# Shaping a minibinder against a Vibrio aminoacyl-tRNA hydrolase

The target is an aminoacyl-tRNA hydrolase from Vibrio, and the sequence used here may be just one domain of it. Its binding site combines helical surfaces with a stretch of β-strand and the loops beside them.

Target sequence: MKNQDLTVYLADDIDMNLGKAIAQVAHATGAAWLARMKPSQQEDNQITLTLTPSARVALEQNLALAPKIVPVSQQELPTEEEQHIEIIDAGKTIFERPTKTCVAVSTVLGDALPDSQRLLFNDDVINYKQTFFVNRKLIATLALSDQQIMSLFAKASLAIILEPVTDGRLNLNISEPLYQWITSAFGKTVVGTKKVSKLLEVSALLDEDHIHYRRVYFNDYCLGYCTQPIDAKVIHKYTKYKTFNLLS

Starting binder, 72 residues: MEIILAKEYRKKLKKSSFEAVYRIYFDGENYFFELIYETKKGKEMLEAKESGFSSLDAAEKRLEKVAKIHSD

The predicted pose of the binder on its target:
């Protein structure tokens, strides 16, 4: 894995459990790539996101697809001068007030586009959320570090965005869940269970409802799933299924 | 190089409609296994895989231990 070309500096001196950290790292990872995608209107309801030349090369070379996580104090997080994407929780998802949690930095992706040239998240809107389902029994049994878990789920989260990219472009209808998600709060929910049977049952439920998801692997062991964005109005059907609870 | 299915067997998962499918292969040098869960409609889901066993018995013994981890 060539994840050394994408680094996520994560504040380790603030109150953030594993589930919150997974969500923040995945957010930083996706935001870093989205900052290198330039929108252009094709038709009334069609948008094309075009990767910058450096990011297109990185994708073609399978670079920057998974973050290396570097824990630091909040005070030590990189500043804007270092060509990074700063993640500030606006007090809407994890903390009561805006809190700087992590910063993504990449050399191989090149310069981030200025805000005027990219789609921006809208933290006031939660239309769609991506869900991670975590096998709590397995991650404990394999004794995985928090950083390993965060990196694996962030890679899967990013893959939901990058899978449909062809020839450096992502073509979206504005009604699609992916578009709705990346133009809203870019929200994520992380749940887990120790009951493997319930992990299997929720995967069958996702299949029945035609919801795309990726299985997340560590050395060919399935740690769980990462879904396409799901409509926030119905997401509890999956996130509160049987024995699932927010991952702490 | 040709991959050969050396052994396959199934166990019904307690408290579930899914079956565990235990497959052990020989890759020309070593054995490897797959632990698969299969739905009633035949969708196969890879749950775990390990490689590098010198014998079928070694692969099967390890597979059984892994399957216990993946059970309720």
């Amino acid at each position: 894995m060539k994840n050394q070309d994408l680094t996520v500096y994560l504040a380790d001196d603030i109150d953030m459990n594993l589930g919150k950290a997974i969500a923040q790292v995945a957010h930083a990872t996706g935001a870093a790539w989205l900052a290198r995608m330039k929108p252009s209107q094709q038709e009334d309801n069609q948008i094309t996101l075009t990767l910058t030349p450096s990011a297109r090369v990185a994708l073609e070379q399978n670079l920057a697809l998974a973050p290396k996580i570097v824990p630091v104090s909040q005070q030590e997080l990189p500043t804007e001068e270092e060509q990074h994407i700063e993640i500030i929780d606006a007090g809407k998802t994890i903390f009561e007030r805006p809190t700087k949690t992590c910063v993504a930095v990449s050399t191989v992706l090149g310069d981030a586009l200025p805000d005027s040239q990219r789609l921006l998240f809208n933290d006031d809107v939660i239309n769609y959320k991506q869900t991670f389902f975590v096998n709590r029994k397995l991650i404990a049994t394999l004794a995985l570090s928090d950083q390993q878990i965060m990196s694996l789920f962030a890679k899967a989260s990013l893959a939901i965005i990058l899978e449909p990219v062809t020839d450096g472009r992502l073509n979206l209808n504005i009604s699609e869940p992916l578009y709705q998600w990346i133009t809203s709060a870019f929200g994520k929910t992380v749940v887990g269970t120790k009951k493997v049977s319930k992990l299997l049952e929720v995967s069958a439920l996702l299949d029945e409802d035609h919801i795309h998801y990726r299985r997340v692997y560590f050395n060919d062991y399935c740690l769980g799933y990462c879904t396409q964005p799901i409509d926030a109005k119905v997401i509890h059907k999956y996130t509160k299924y049987k024995t699932f609870n927010l991952l702490s | 190089m040709e991959i050969i299915l050396a052994k396959e067997y199934r166990k019904k998962l307690k408290k579930s409609s899914f079956e565990a499918v235990y497959r052990i292969y020989f890759d020309g040098e070593n054995y490897f296994f797959e632990l698969i869960y299969e739905t009633k409609k035949g969708k196969e889901m890879l749950e775990a895989k390990e490689s590098g066993f010198s014998s079928l018995d070694a692969a099967e013994k390890r597979l059984e231990k892994v399957a216990k981890i993946h059970s309720d």

The target's helices contribute K137, L138 and T141, along with a stretch from V196 to D207. Its strands and a nearby loop supply the residues from Y213 to C222. The binder faces them mainly with its fourth strand, its helix and its C-terminal tail.

Every structure and effect described here is a computer prediction, with nothing measured. Each mutant is built on the best design so far, the incumbent, and compared with it. All swaps are in the binder.

## The fourth strand and a neighboring loop

What does M45→A/E50→Q do to the starting design?

Result: The modelled interface deteriorates sharply. Both positions lie on the fourth strand, where M45 only grazes the target's L200, S203 and R215, and E50 hydrogen-bonds to its Y221 and rests against it. Alanine gives up reach and glutamine gives up charge. The mutant has no reliable placement on the target, and either swap could be responsible.

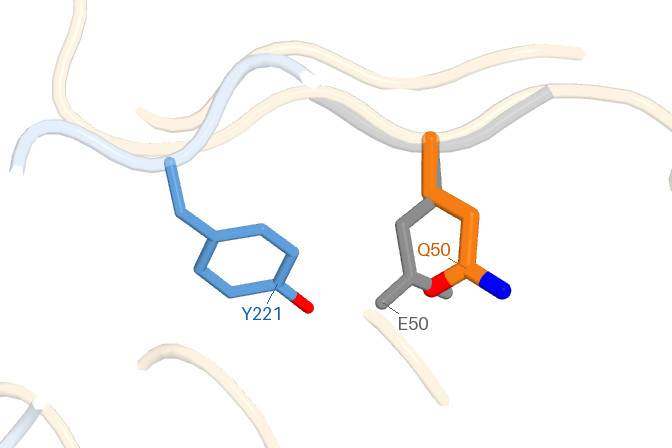
E50→Q beside target Y221, overlaid on the earlier design's pose, with the old side chain gray, the new one orange and target residues blue. The close-ups each come from a single predicted structure, whose polar contacts are dashed; the text follows the consensus of the predictions, so the two can differ.

How does F18→I/L46→M fare?

Result: Again the modelled interface is far poorer, with no dependable pose. The binder's F18 reaches from a loop onto the target's L200, while L46 hydrogen-bonds through its backbone to the target's R215 and Y217. Both swaps stay hydrophobic, so shape may matter, though their effects cannot be separated.

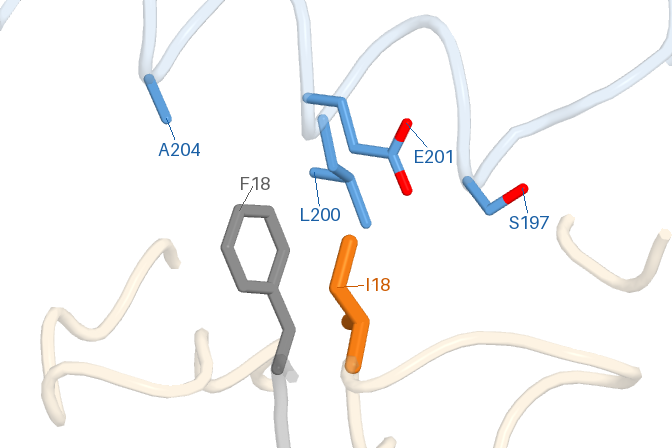
F18→I with target S197, L200, E201 and A204.

## The helix and tail

What happens with I69→L?

Result: The modelled interface improves, and this mutant becomes the incumbent. Position 69, in the binder's helix, sits against the target's T141 before and after, so the contacts offer no explanation. Leucine generally suits a helix better than β-branched isoleucine does, which may help.

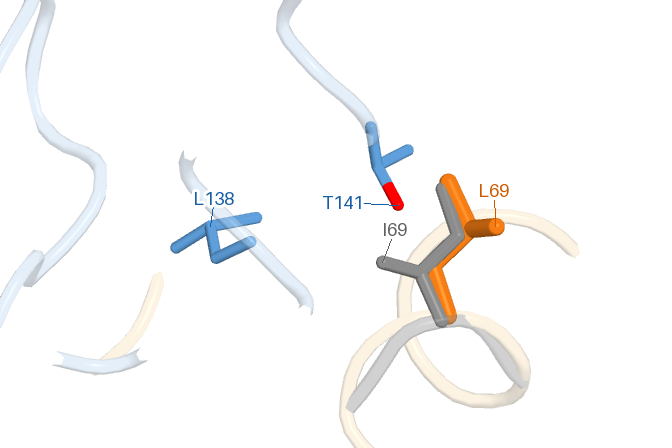
I69→L with target L138 and T141.

What about D72→Y, at the binder's C terminus?

Result: The modelled interface deteriorates severely. D72 nestles against the target's K195 and S197, hydrogen-bonding to the backbone of V196 and S197 and to the S197 side chain. A small carboxylate is well suited to capping the start of a helix like this one. Tyrosine probably cannot reproduce that arrangement, and no convincing pose emerges.

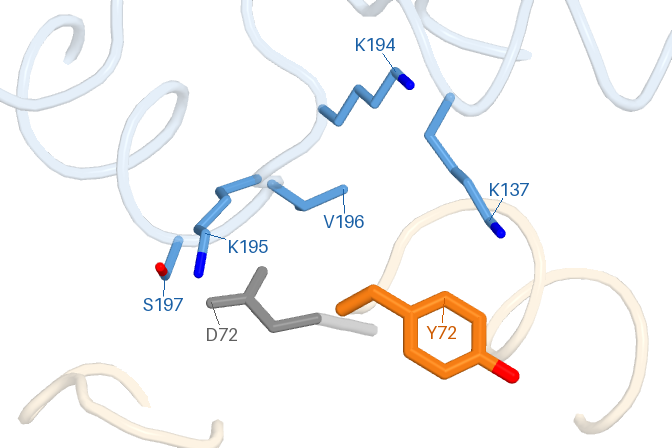
D72→Y with target K137, K194, K195, V196 and S197.

What comes of F18→L/M45→A/L69→A?

Result: A large deterioration of the modelled interface follows. In the incumbent, F18 lies on the target's L200, M45 on R215 and L69 on T141. Each replacement is smaller, and the binder no longer has a well-defined position. Lost packing is a plausible cause, but it cannot be pinned on one site.

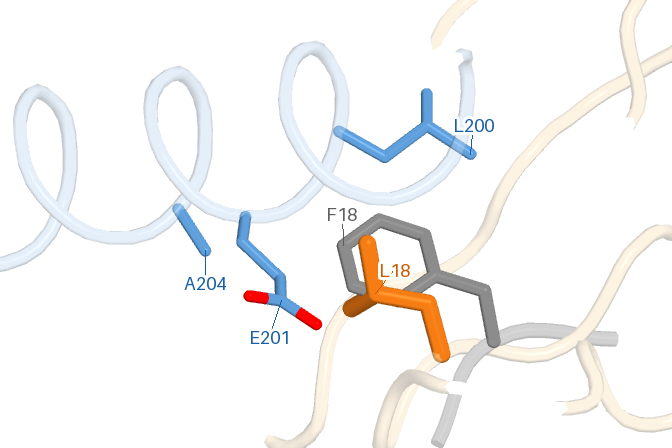
F18→L with target L200, E201 and A204.

## Along the paired strands

What is the effect of K49→F/K68→R?

Result: The modelled interface deteriorates badly, leaving the pose uncertain. The binder's K49 pairs backbone to backbone with the target's D220 and also leans on it, whereas K68, in the helix, just brushes the target's K137. Putting a hydrophobic ring beside an aspartate looks like the more disruptive change, but that is an inference.

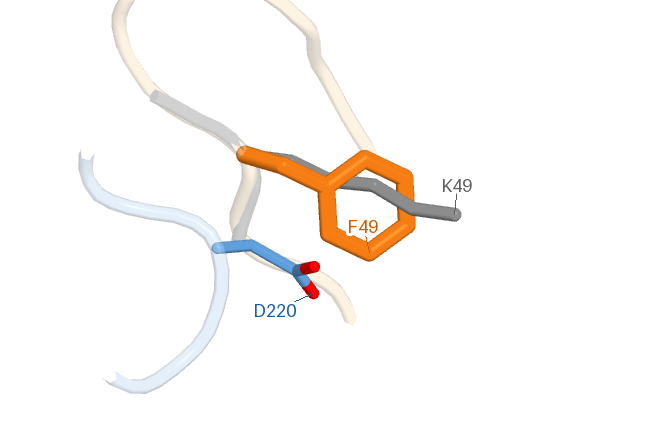
K49→F beside target D220, overlaid on the earlier design's pose.

And K43→L?

Result: This single swap makes the modelled interface much worse. K43, on the binder's fourth strand, forms a salt bridge with the target's D207. Leucine offers neither a charge nor a hydrogen-bond donor, and the mutant finds no trustworthy pose. The aspartate seems to need a polar partner.

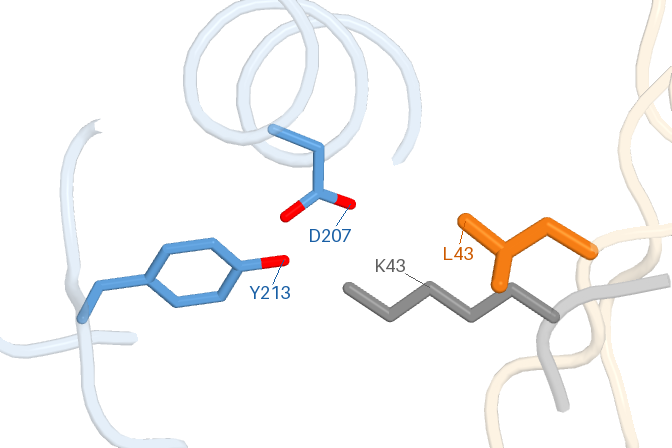
K43→L with target D207 and Y213.

Where does L46→Y lead?

Result: The modelled interface deteriorates steeply. The binder's L46 makes backbone hydrogen bonds to the target's R215 and Y217, and its side chain now also lies against Y217. Tyrosine could in principle keep those bonds, yet no settled pose is predicted. The position may depend on leucine's particular size and shape.

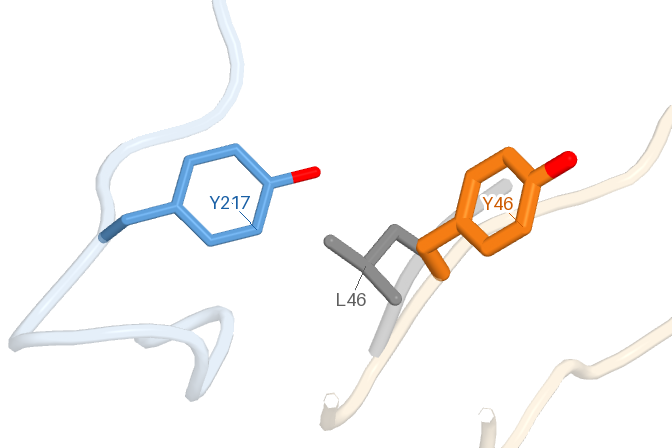
L46→Y with target Y217.

How does K43→Y/L46→I/K49→R compare?

Result: Here too the modelled interface suffers heavily, and its geometry cannot be trusted. All three swaps fall on the fourth strand. They remove the charge facing the target's D207, move the branch point of the side chain against Y217, and enlarge the positive group beside D220. Losing the salt bridge could be enough, given K43→L, but the other swaps may contribute.

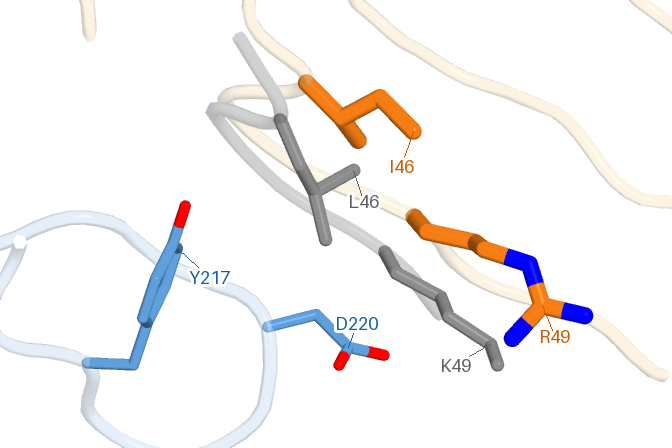
L46→I and K49→R with target Y217 and D220.

## Around target L138, L200 and D207

What does E38→S/H70→F bring?

Result: An improvement in the modelled interface makes this the new incumbent. Position 38, on the binder's third strand, has no lasting contact with the target in either form. In the helix, H70 touches the target's L138, while F70 reaches both L138 and Y221. The binder's K68 also gains a backbone hydrogen bond to the target's K137. A nonpolar ring suits a gap between leucine and tyrosine, so F70 is the likelier contributor, though the swaps are not tested separately.

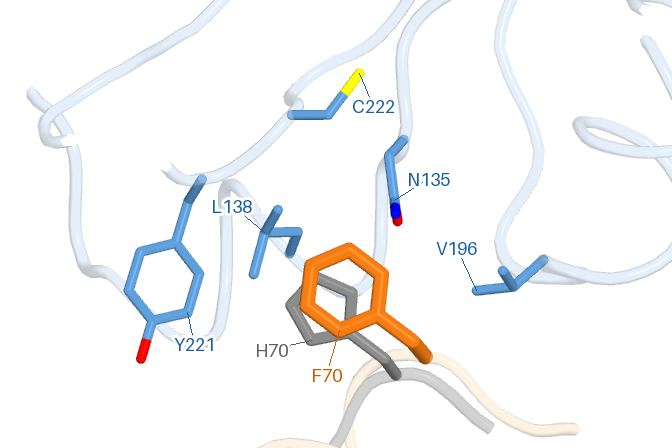
H70→F with target N135, L138, V196, Y221 and C222.

What follows from A6→K/Y37→V/M45→Y?

Result: The modelled interface improves, and all three swaps carry forward. Position 6, on the first strand, stays clear of the target. On the third strand, V37 keeps the contact with the target's L200 that Y37 made. The clearest change is at 45, where methionine only skims the target's L200, S203, Y213 and R215. Tyrosine lies against R215 and hydrogen-bonds to D207 and Y213. A ring with a polar tip fits that mixed surface, but the gain belongs to the three swaps together.

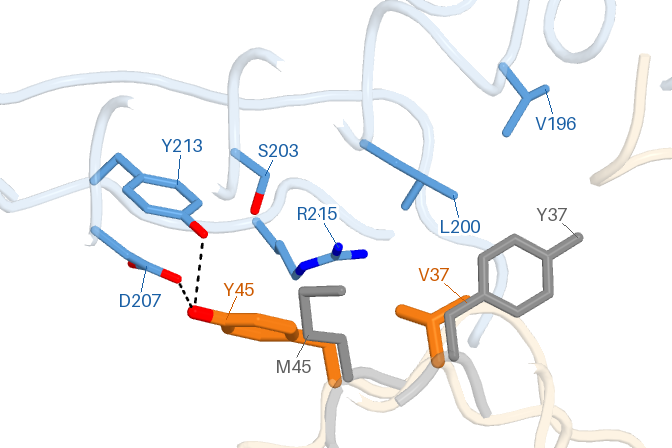
M45→Y and Y37→V with target V196, L200, S203, D207, Y213 and R215.

How does the interface respond to F18→Q/D72→S?

Result: The modelled interface deteriorates, so the incumbent stays. F18 covers the target's L200 and A204, but Q18 retains only A204. S72 hydrogen-bonds to the target's K137 and keeps a backbone bond with S197, a thinner attachment to that helix than D72 provides.

Nearby, the binder's F70 leaves the target's L138 and picks up V196, while K68 and S71 lose their backbone bonds to K137. The end of the binder appears to shift, although either swap could account for the decline.

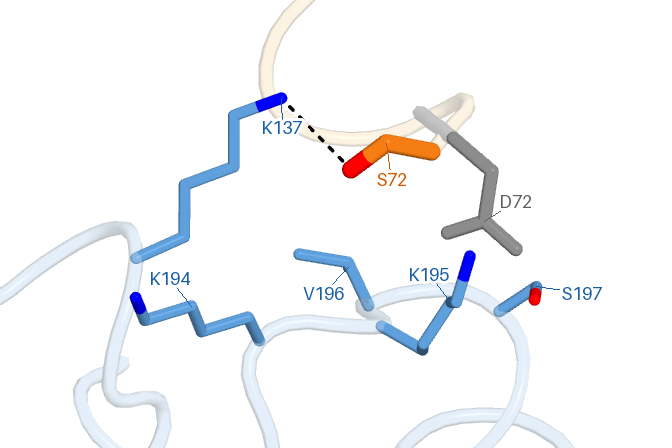
D72→S with target K137, K194, K195, V196 and S197.

## The rim and the sheet

What does L35→I change?

Result: The modelled interface is essentially unchanged, and the swap is not kept. Neither side chain at this third-strand position makes a persistent contact with the target. Trading one hydrophobic isomer for another apparently matters little here.

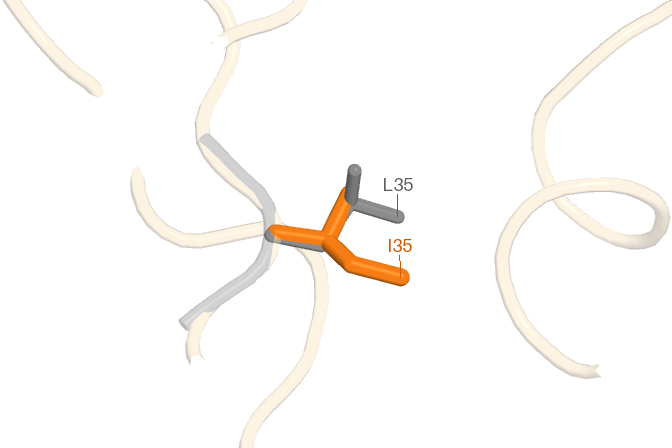
L35→I, with no target residue close enough to be drawn.

What about K68→R by itself?

Result: The modelled interface holds level, and the incumbent keeps its lysine. Both residues hydrogen-bond to the target's K137 through the binder's backbone, which arginine supplies just as well. This points toward K49→F as the trouble in the earlier pair, though the incumbent has changed since then.

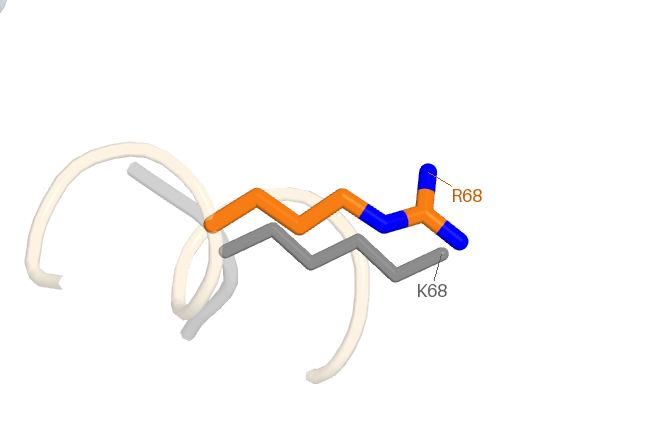
K68→R, with no target residue near enough to be shown.

How does E2→K/L13→I/S16→T turn out?

Result: There is no appreciable change in the modelled interface, and none of the swaps is adopted. Position 2 makes no regular contact with the target. The loop residues L13 and S16 lightly touch the target's L200, whereas I13 settles against it and T16 meets both S197 and L200. The closer packing brings no evident benefit.

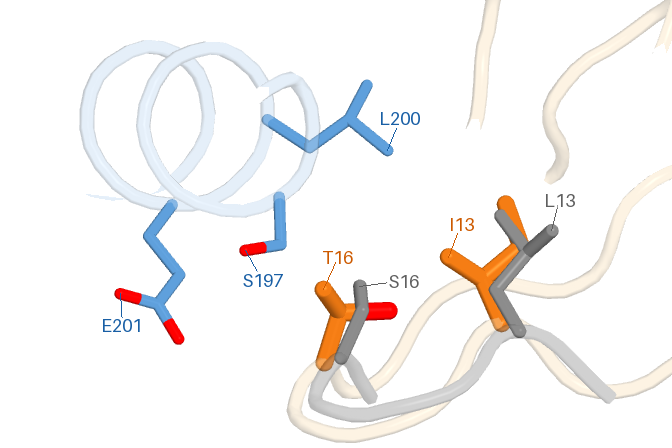
S16→T and L13→I with target S197, L200 and E201.

What happens under V37→L/E47→L/A48→V?

Result: The modelled interface deteriorates drastically, with no credible pose. The binder's E47 forms a salt bridge with the target's R215 and pairs its backbone with C222, while V37 rests on L200 and A48 on Y221. Leucine at 47 removes the charge, and valine at 48 may crowd the tyrosine. Bulk alone is a less likely problem at 37, which earlier held a tyrosine, but no swap is isolated.

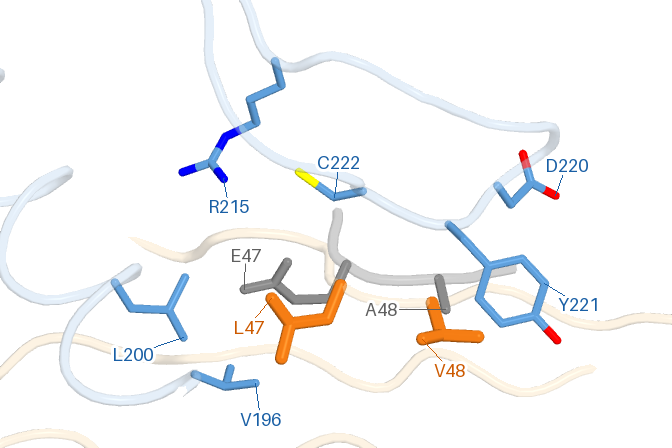
E47→L and A48→V with target V196, L200, R215, D220, Y221 and C222.

## The loop and helix contacts

What does E2→K/S16→T do with L13 left in place?

Result: The modelled interface stays about the same, and so the incumbent remains. K2 is again out of contact, and T16, with its extra methyl group, again lies against the target's S197 and L200. Since the outcome is similar with or without L13→I, that swap seems to make little difference.

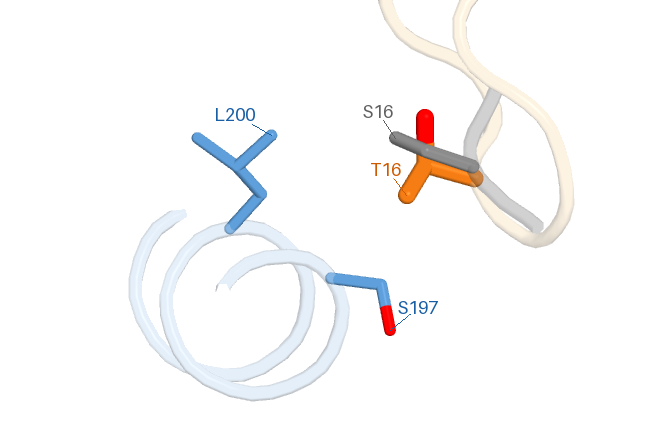
S16→T with target S197 and L200.

What is the effect of F70→A?

Result: The modelled interface deteriorates, and F70 is retained. Its ring spans the target's L138 and Y221, while alanine manages only a faint touch on V196. The backbone bond from the binder's K68 to the target's K137 disappears too. This swap shows that the side chain at 70 matters in the model, probably by filling the gap and steadying the end of the helix.

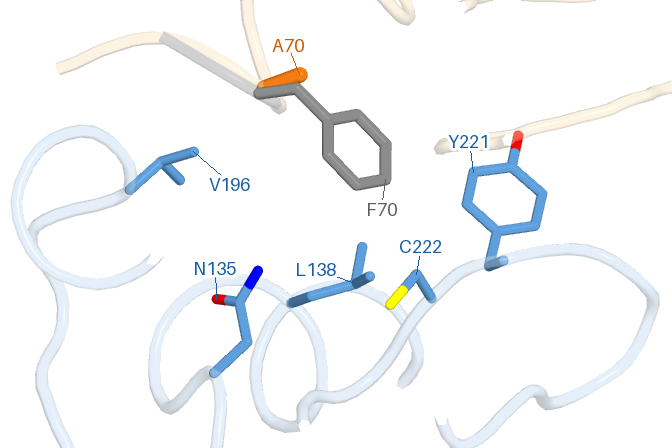
F70→A with target N135, L138, V196, Y221 and C222.

## What this target wants

The best design overall carries A6→K/Y37→V/E38→S/M45→Y/I69→L/H70→F. Its modelled interface is far better than the starting one and is predicted with confidence.

Final sequence: MEIILKKEYRKKLKKSSFEAVYRIYFDGENYFFELIVSTKKGKEYLEAKESGFSSLDAAEKRLEKVAKLFSD

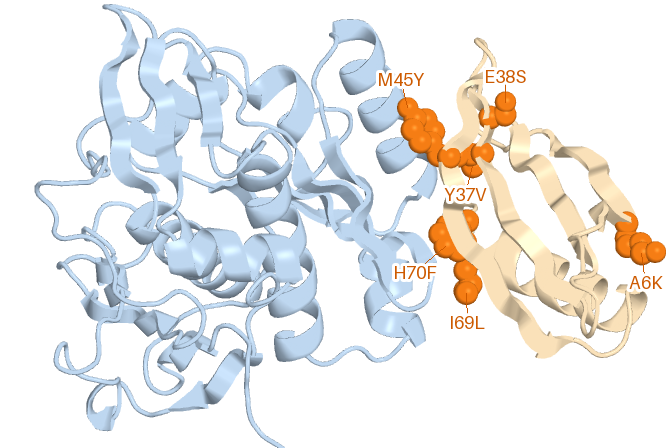
The whole final complex, with the target pale blue, the binder pale orange and side chains that differ from the start as orange spheres.

The predictions favor a binder strand that pairs with the target's, through backbone bonds from L46 to Y217, E47 to C222 and K49 to D220. Along it, they favor leucine at 46, an acid at 47 facing R215, and lysine at 49. A small A48 and a hydrogen-bonding E50 meet the target's Y221, as does V66 from the helix. The evidence for positions 47 to 50 comes only from combined swaps.

The target's D207 appears to want a polar partner. The binder's K43 fills that role early on, while the final model shows Y45 bonding to D207 and Y213 and lying against R215.

Elsewhere, the favored design has hydrophobic F18 and V37 on the target's L200, leucine at 69 on T141, and a phenylalanine ring at 70 between L138 and Y221. The backbones of binder residues 68 and 71 hold the target's K137, and a compact aspartate at 72 bonds to V196 and S197.

The predictions argue most directly against tyrosine at 46 or 72, leucine in place of K43, and alanine at 70. They also caution against replacing F18 or shrinking 45 to alanine, though those changes never appear alone. The swaps tried at 2, 13, 16 and 35, and arginine alone at 68, offer no predicted gain.